Designing a nanobody against an archaeal protein tyrosine phosphatase

The target is the protein tyrosine phosphatase ARSC2 (arsC) from Archaea: MVWFINPEHHRGGMRLLFVCVGNTCRSQMAEALAKHKGHEAQSAGTSPGSAVAPEAIEAIGEKGIGMGGQYPKSVDDIDTRGFDRIISMGCGVECPRLPMDDDWGIEDPHGGDVAFYRRTRDKIEGLLDLLE

The starting nanobody, numbered sequentially rather than by an antibody scheme: QVQLQESGGGLVQPGGSLRLSCAASGSTSSILYMGWYRQVPGKERELVATISDEGDTYFADSARGRFTISRGNAKNTVYLQMNNLKPEDTAVYYCWSLSSENPYGATWGQGTQVTVSS

Predicted starting complex, target first:
């Protein structure tokens, strides 16, 4: 049992891939939040940036969740065959080469303040709760 | 590395108050965040409150306005002041810390029971 996060693993830990363009904001936060809820998770971008956004790290850290080991990476570096769900973060993301199972339609917080990232974090957490 | 020791839990009537304490020891200069989660049996843990090493605070909606979080004089102890307690606040409360030395995940305490019952 994961004694920090999942008091009851019967909620079905899934293998999740989160995709956006830069893999610096939304998909990185989704990866961290999903792991916290007991899932196996990765994230990737179609055009990855250089680093996870500091505002994302701050917003996630406020919930006691570390993002160590997370970094922007290309969808081309991910073996997508092992995931239960592949999820796009929003309508503005071009993910033509992946079989997307869902599109969460989350506004890109890039360039915004930490308050924007907090709202994004909370929306992602709510959507994760609906996955069952 | 960091070790956490909670105290202050107990039985209280609705409308009452409790103050939880969490003392950190070890590599405490590397702590970025400390805070509290709570867990009702059979449910997932939920965030209650967080305090940063710079004193900034964050509260879940269920705690906002009724709870406050603070650091002690030595900054190695965090307090959760819980006022106007309700039966739905009954849970095991876990202290946690997130450090730059171990950025992969939080360190957790053993938990302290809070019971709000008439």
């Amino acid at each position: 049992m994961v004694w920090f996060i999942n008091p009851e693993h019967h909620r079905g830990g899934m293998r999740l891939l989160f995709v956006c363009v830069g893999n610096t904001c939304r998909s990185q936060m989704a990866e961290a939040l999903a792991k916290h809820k007991g899932h196996e998770a990765q994230s990737a971008g179609t055009s990855p940036g250089s680093a996870v956004a500091p505002e994302a790290i701050e917003a996630i850290g406020e919930k006691g969740i570390g993002m160590g080991g997370q970094y922007p990476k290309s969808v081309d570096d991910i073996d997508t065959r092992g995931f239960d769900r592949i999820i796009s973060m929003g309508c503005g993301v071009e993910c033509p080469r992946l079989p997307m199972d869902d599109d969460w339609g989350i506004e890109d917080p890039h360039g915004g303040d930490v308050a924007f990232y907090r709202r994004t974090r909370d929306k992602i957490e709510g959507l994760l709760d609906l996955l069952e | 590395q960091v070790q956490l020791q909670e105290s202050g839990g107990g039985l209280v009537q609705p409308g009452g108050s409790l103050r939880l304490s969490c003392a950190a020891s070890g590599s405490t200069s590397s702590i970025l965040y400390m805070g509290w989660y709570r867990q009702v049996p059979g449910k997932e843990r939920e965030l209650v409150a967080t305090i940063s090493d710079e004193g900034d605070t964050y509260f879940a909606d269920s705690a906002r306005g009724r709870f406050t979080i603070s650091r002690g004089n030595a900054k190695n102890t965090v307090y959760l002041q819980m006022n106007n307690l309700k039966p739905e606040d009954t849970a095991v409360y876990y202290c946690w810390s997130l450090s730059s030395e171990n950025p992969y995940g939080a360190t957790w305490g053993q938990g302290t029971q809070v019971t709000v019952s008439s």

All structures and binding effects described here are computed, and none has been measured.

1. What does the binder change Y33F do in CDR1, where the tyrosine rests against G61 and E62 of a target helix? Predicted affinity increases, and this design becomes the incumbent, the best so far. F33 lies against target E58 and G61, while binder Y58 gains contact with target E62 and R118. Binder D56 also comes near the like-charged target E58. Shedding the hydroxyl may let the ring settle better on the helix.

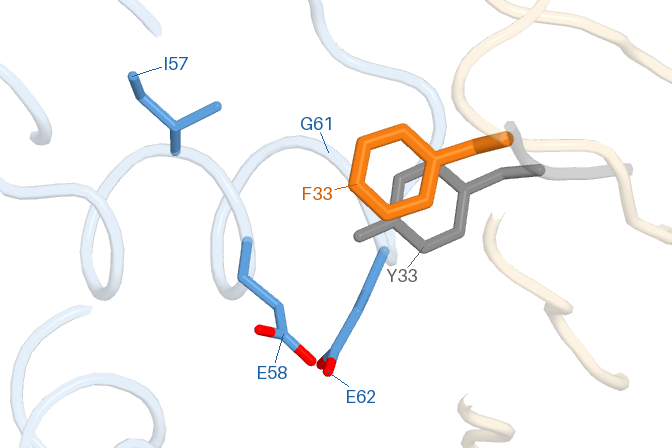
Y33F beside target I57, E58, G61 and E62, with the old side chain gray, the new one orange and the target's residues blue. Dashes in these pictures mark polar contacts in a single prediction; the text follows the consensus of the predictions, so the two can differ.

2. How does Y58E fare in the binder's CDR2, given that the tyrosine touches target E62 and R118 and hydrogen-bonds to R121? Predicted affinity decreases sharply, and the incumbent stays. No reliable binding pose emerges. Glutamate could in principle pair with the arginines, but losing the ring and placing a negative charge near target E62 probably cost more.

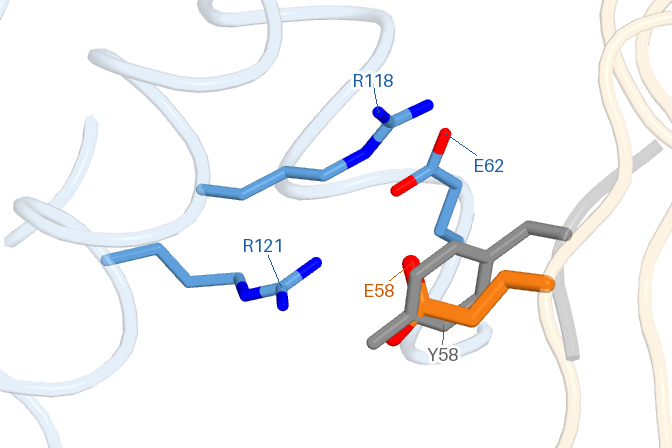
Y58E with target E62, R118 and R121.

3. What happens with L98W and P103Y in the binder's CDR3? The leucine leans on target I65 and G66, while the proline touches target G68 and forms backbone hydrogen bonds with M67 and G68. There is a large decrease in predicted affinity, so both changes are dropped. The binder's placement becomes uncertain. Either bulky ring might crowd this close approach to the target's glycine-rich loop.

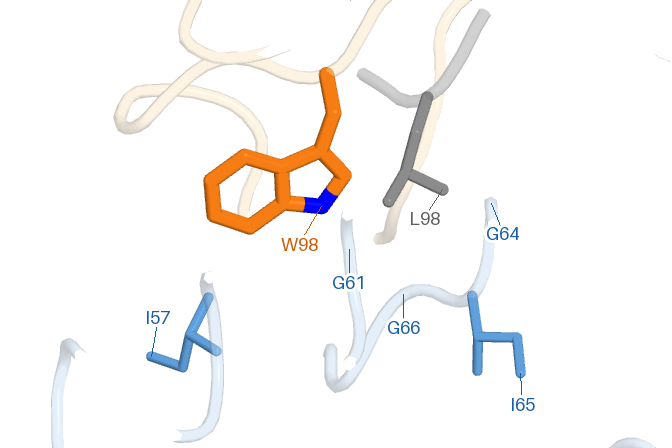
L98W with target I57, G61, G64, I65 and G66.

4. And what of P103D with A106E, replacing that same proline and a CDR3 alanine that only grazes target G64? Predicted affinity increases, making this the new incumbent. The binder shifts: D103 hydrogen-bonds to the backbone of target G69, and E106 lies against target G66. The binder's framework Y37 moves its backbone hydrogen bond from target K63 to G64, and binder Y58 trades target E62 for K63. The loop's exposed backbone may suit polar side chains, though neither change can be credited alone.

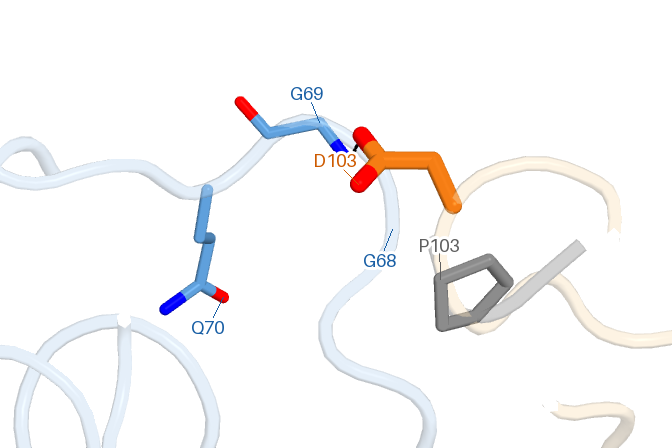
P103D with target G68, G69 and Q70.

5. How does the binder respond to F33L and T50D? F33 now covers target E58, G61 and E62, and T50 in CDR2 touches E62 and hydrogen-bonds to its backbone. Predicted affinity decreases greatly, and the incumbent holds. No dependable complex is predicted. Leucine lacks the flat ring and aspartate brings negative charge toward target E62, so either could be responsible.

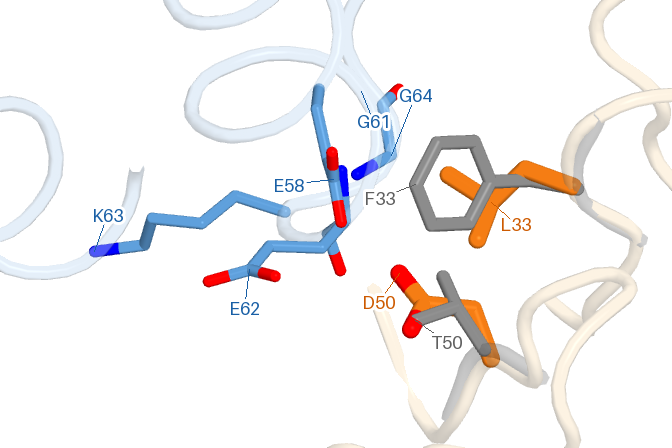
F33L and T50D with target E58, G61, E62, K63 and G64.

6. What about T50V alone, at the binder threonine bonded to target E62's backbone? The decrease in predicted affinity is large, and threonine is retained. V50 merely brushes target G61, E62 and G64, while binder Y58 leaves target K63 to touch and hydrogen-bond with E62. Valine has nearly threonine's shape but no hydroxyl, which suggests that the hydrogen bond is what matters here.

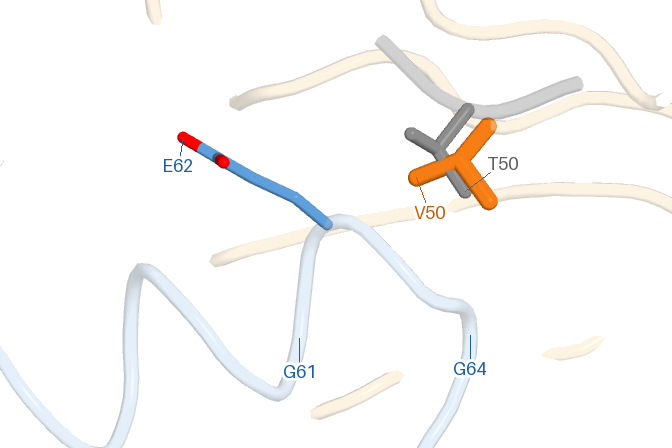
T50V with target G61, E62 and G64.

7. What follows from Y58L, now that this binder tyrosine rests on target K63? Predicted affinity decreases, leaving the incumbent in place. L58 hardly reaches target E62 or K63. Binder L47 also loses its packing on target K63, and binder T50 its packing on E62. Hydrophobic character alone seems insufficient, and tyrosine's longer, flatter side chain may help seat its neighbors.

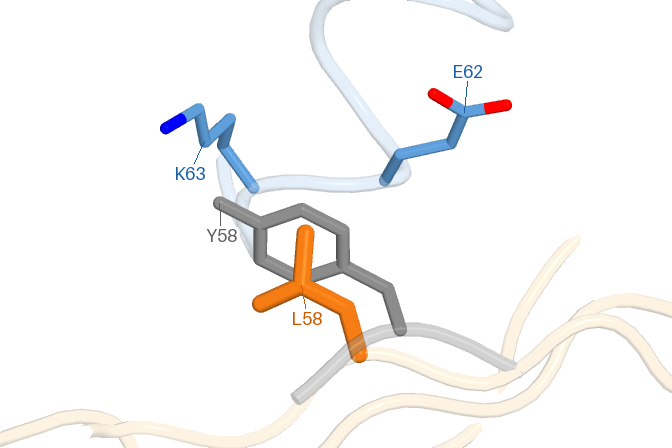
Y58L with target E62 and K63.

8. Where do Y104N and E106G lead, when these CDR3 residues touch target I57 and G66, respectively? Predicted affinity decreases steeply, and neither is kept. In a shifted pose, N104 makes a backbone hydrogen bond with target G66, but binder G106 has no lasting contact and binder D103 loses its bond to target G69. Binder Y37 returns to the backbone of target K63. The smaller residues probably cover the loop less well.

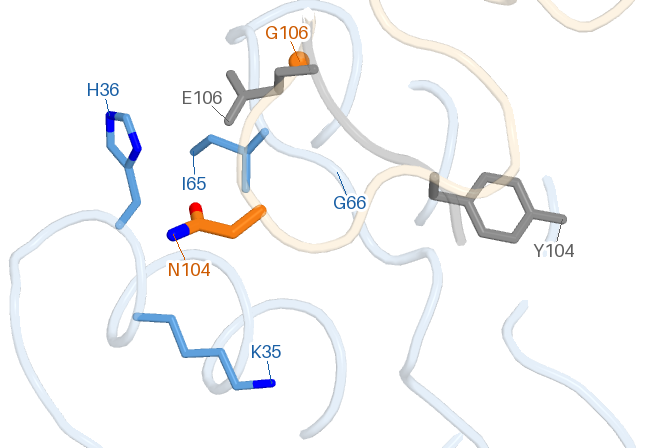
Y104N and E106G with target K35, H36, I65 and G66.

9. What is the effect of F33G with D103N, changing the binder's ring on target E58, G61 and E62 and its aspartate bonded to G69's backbone? Predicted affinity again decreases by a wide margin, so the incumbent stands. The pose is unresolved. Glycine removes the whole ring, and asparagine accepts hydrogen bonds less strongly than aspartate; their effects cannot be separated.

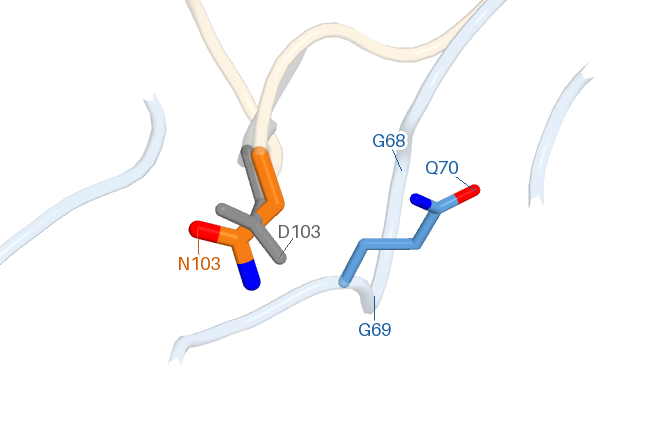
D103N with target G68, G69 and Q70.

10. How does L98D play out, at a binder leucine that now only skims target G61, I65 and G66? It brings a large decrease in predicted affinity and is discarded. The model finds no convincing arrangement. Such light contacts hardly explain the loss, but a charge beside target I65 may be shielded from water without gaining a partner.

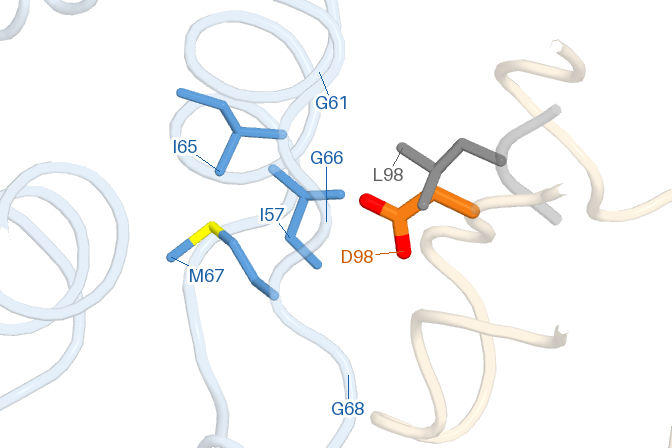
L98D with target I57, G61, I65, G66, M67 and G68.

11. What if the binder takes F33H and D103Y, at the residues meeting target E58, G61 and E62 and the backbone of G69? Predicted affinity decreases markedly, and the incumbent is unchanged. No pose can be trusted. Histidine offers a smaller, more polar ring, while tyrosine replaces a compact hydrogen-bond acceptor with bulk. Either might disturb the fit.

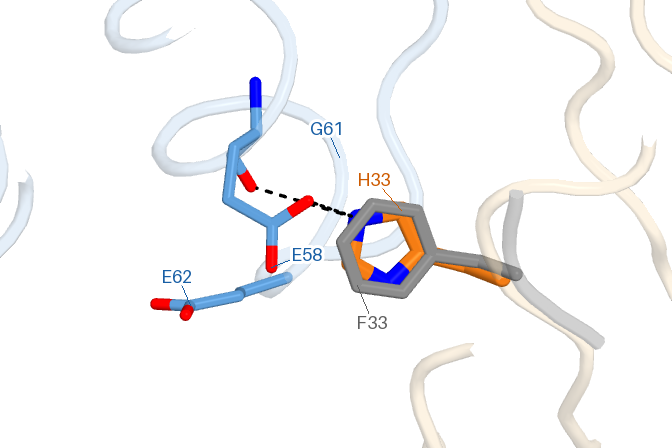
F33H with target E58, G61 and E62.

12. What comes of L98V and G105A in CDR3, where the leucine grazes target G61, I65 and G66 and the glycine has no persistent contact? Predicted affinity increases, and the pair joins the incumbent. V98 only brushes target I65 and G66, and A105 target G68. However, binder Y104 now lies against target M67 and bonds to it backbone to backbone, while binder Y58 hydrogen-bonds to target K63. Valine and alanine restrict the backbone more than the residues they replace, so either may steady CDR3.

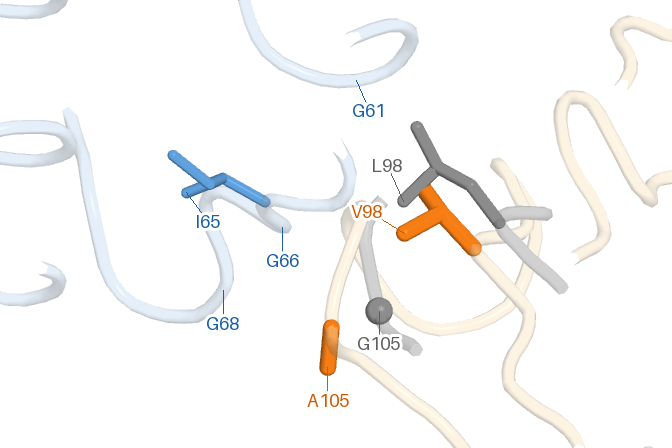
L98V and G105A with target G61, I65, G66 and G68.

13. How do D103P and E106A, both starting residues, behave in this binder? D103 now lightly touches target M67, G68 and G69, while E106 rests on target G66 and hydrogen-bonds to its backbone. Predicted affinity decreases heavily, so the acidic pair stays. The complex is no longer well defined. Losing E106's bond is a plausible cause, though proline may also constrain CDR3 unfavorably.

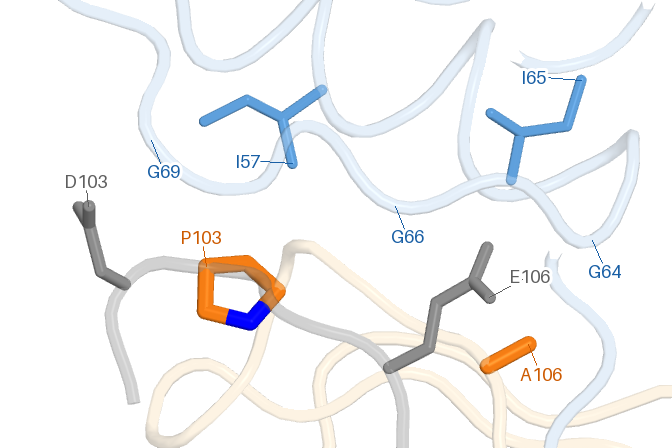
E106A and D103P with target I57, G64, I65, G66 and G69.

14. What do L32I and D103S do, given that binder L32 in CDR1 just reaches target I57, and D103 skims target M67 through G69? A large decrease in predicted affinity leaves the incumbent standing. No clear binding mode remains, and the faint original contacts do not explain why.

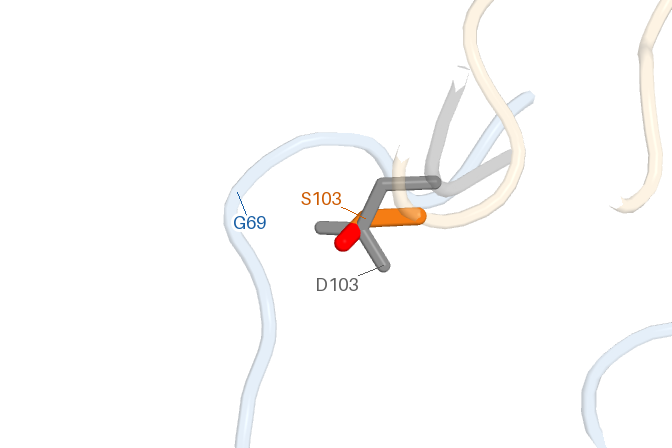
D103S with target G69.

15. What happens on restoring the binder's starting residues with F33Y and A105G? The ring covers target E58, G61 and E62, and the alanine grazes target G68. Predicted affinity decreases substantially, and both are set aside. The binder has no assured placement. This agrees with the preference for phenylalanine in trial 1, although a more flexible CDR3 could contribute.

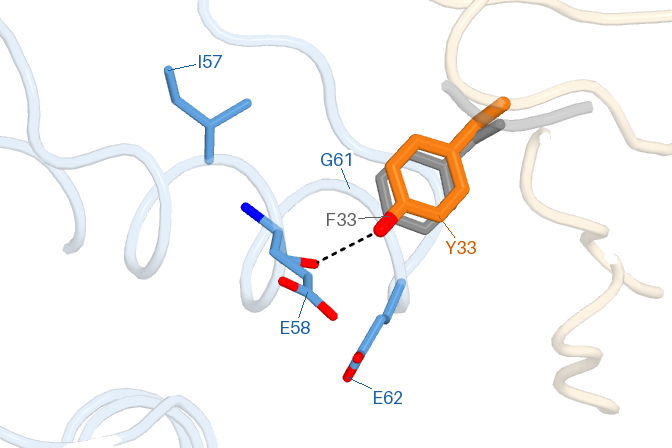
F33Y with target I57, E58, G61 and E62.

16. How does the binder fare with T50A and W96N, where T50 bonds to target E62's backbone and W96 in CDR3 lies over target G64 and I65? Predicted affinity shows a large decrease, and the incumbent remains. The modelled pose is unreliable. Alanine lacks the hydroxyl, as valine did, and asparagine probably cannot replace tryptophan's broad surface.

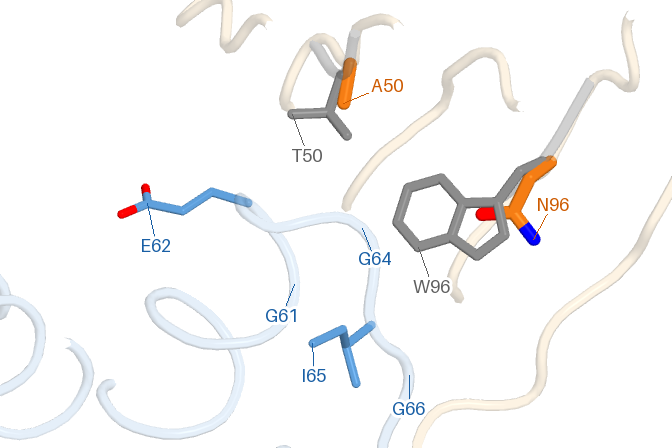
W96N and T50A with target G61, E62, G64, I65 and G66.

17. What results from F33L with Y104F? Binder F33 covers target E58, G61 and E62, while binder Y104 touches target I57 and M67 and pairs its backbone with M67 and G68. Predicted affinity decreases sharply, so neither carries forward. The prediction settles on no firm pose. F33L also appeared in trial 5, making it a suspect, but a role for Y104's hydroxyl cannot be excluded.

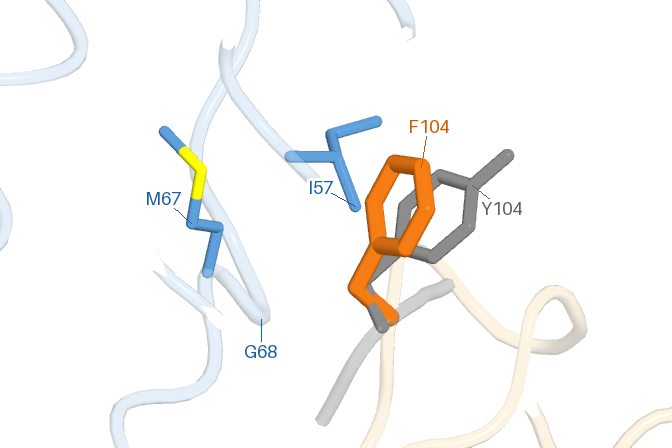
Y104F with target I57, M67 and G68.

18. What about F33N and W96L, at the binder's rings on target E58, G61 and E62 and on G64 and I65? The outcome is a large decrease in predicted affinity, and the incumbent is kept. No credible pose appears. Glycines leave the target's backbone exposed, and these smaller side chains probably cover it less well than flat rings.

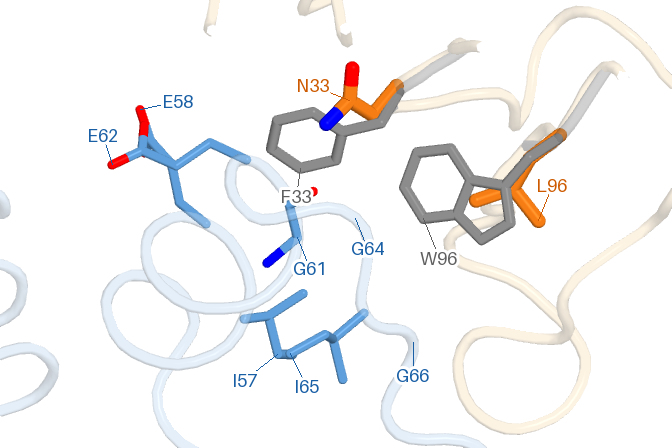
F33N and W96L with target I57, E58, G61, E62, G64, I65 and G66.

The best design comes from trial 12 and carries Y33F, L98V, P103D, G105A and A106E. Its predicted affinity is far higher than the starting nanobody's, and its interface is modelled with confidence.

Final sequence: QVQLQESGGGLVQPGGSLRLSCAASGSTSSILFMGWYRQVPGKERELVATISDEGDTYFADSARGRFTISRGNAKNTVYLQMNNLKPEDTAVYYCWSVSSENDYAETWGQGTQVTVSS

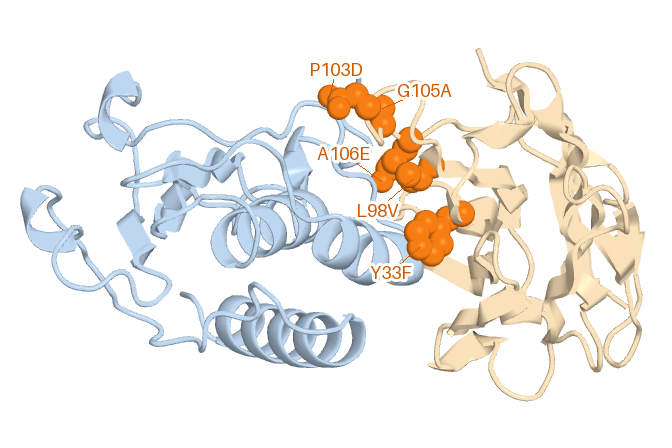
The final complex, with the target pale blue, the binder pale orange and the side chains that differ from the start as orange spheres.

The predictions favor a binder that covers the target's helix from I57 to K63 and the following loop with flat rings and hydrogen bonds to the backbone. On the helix, they favor binder F33 over target E58, G61 and E62, the hydroxyl of binder T50 at E62's backbone, and binder Y58 against target K63. Along the loop, the favored design has binder W96 over target G64 and I65, binder Y104 against target I57 and M67, and binder E106 bonded to target G66's backbone. Framework Y37 and L47, never varied, add contacts around target H36, K63 and G64.

Within CDR3, the predictions prefer D103 with E106 and the compact V98 with A105, each supported only as a pair. They argue most directly against valine at binder position 50, glutamate or leucine at 58, and aspartate at 98. Smaller residues at 33, 96 and 104, and bulky ones at 98 and 103, also look best avoided, though that evidence comes only from combined changes.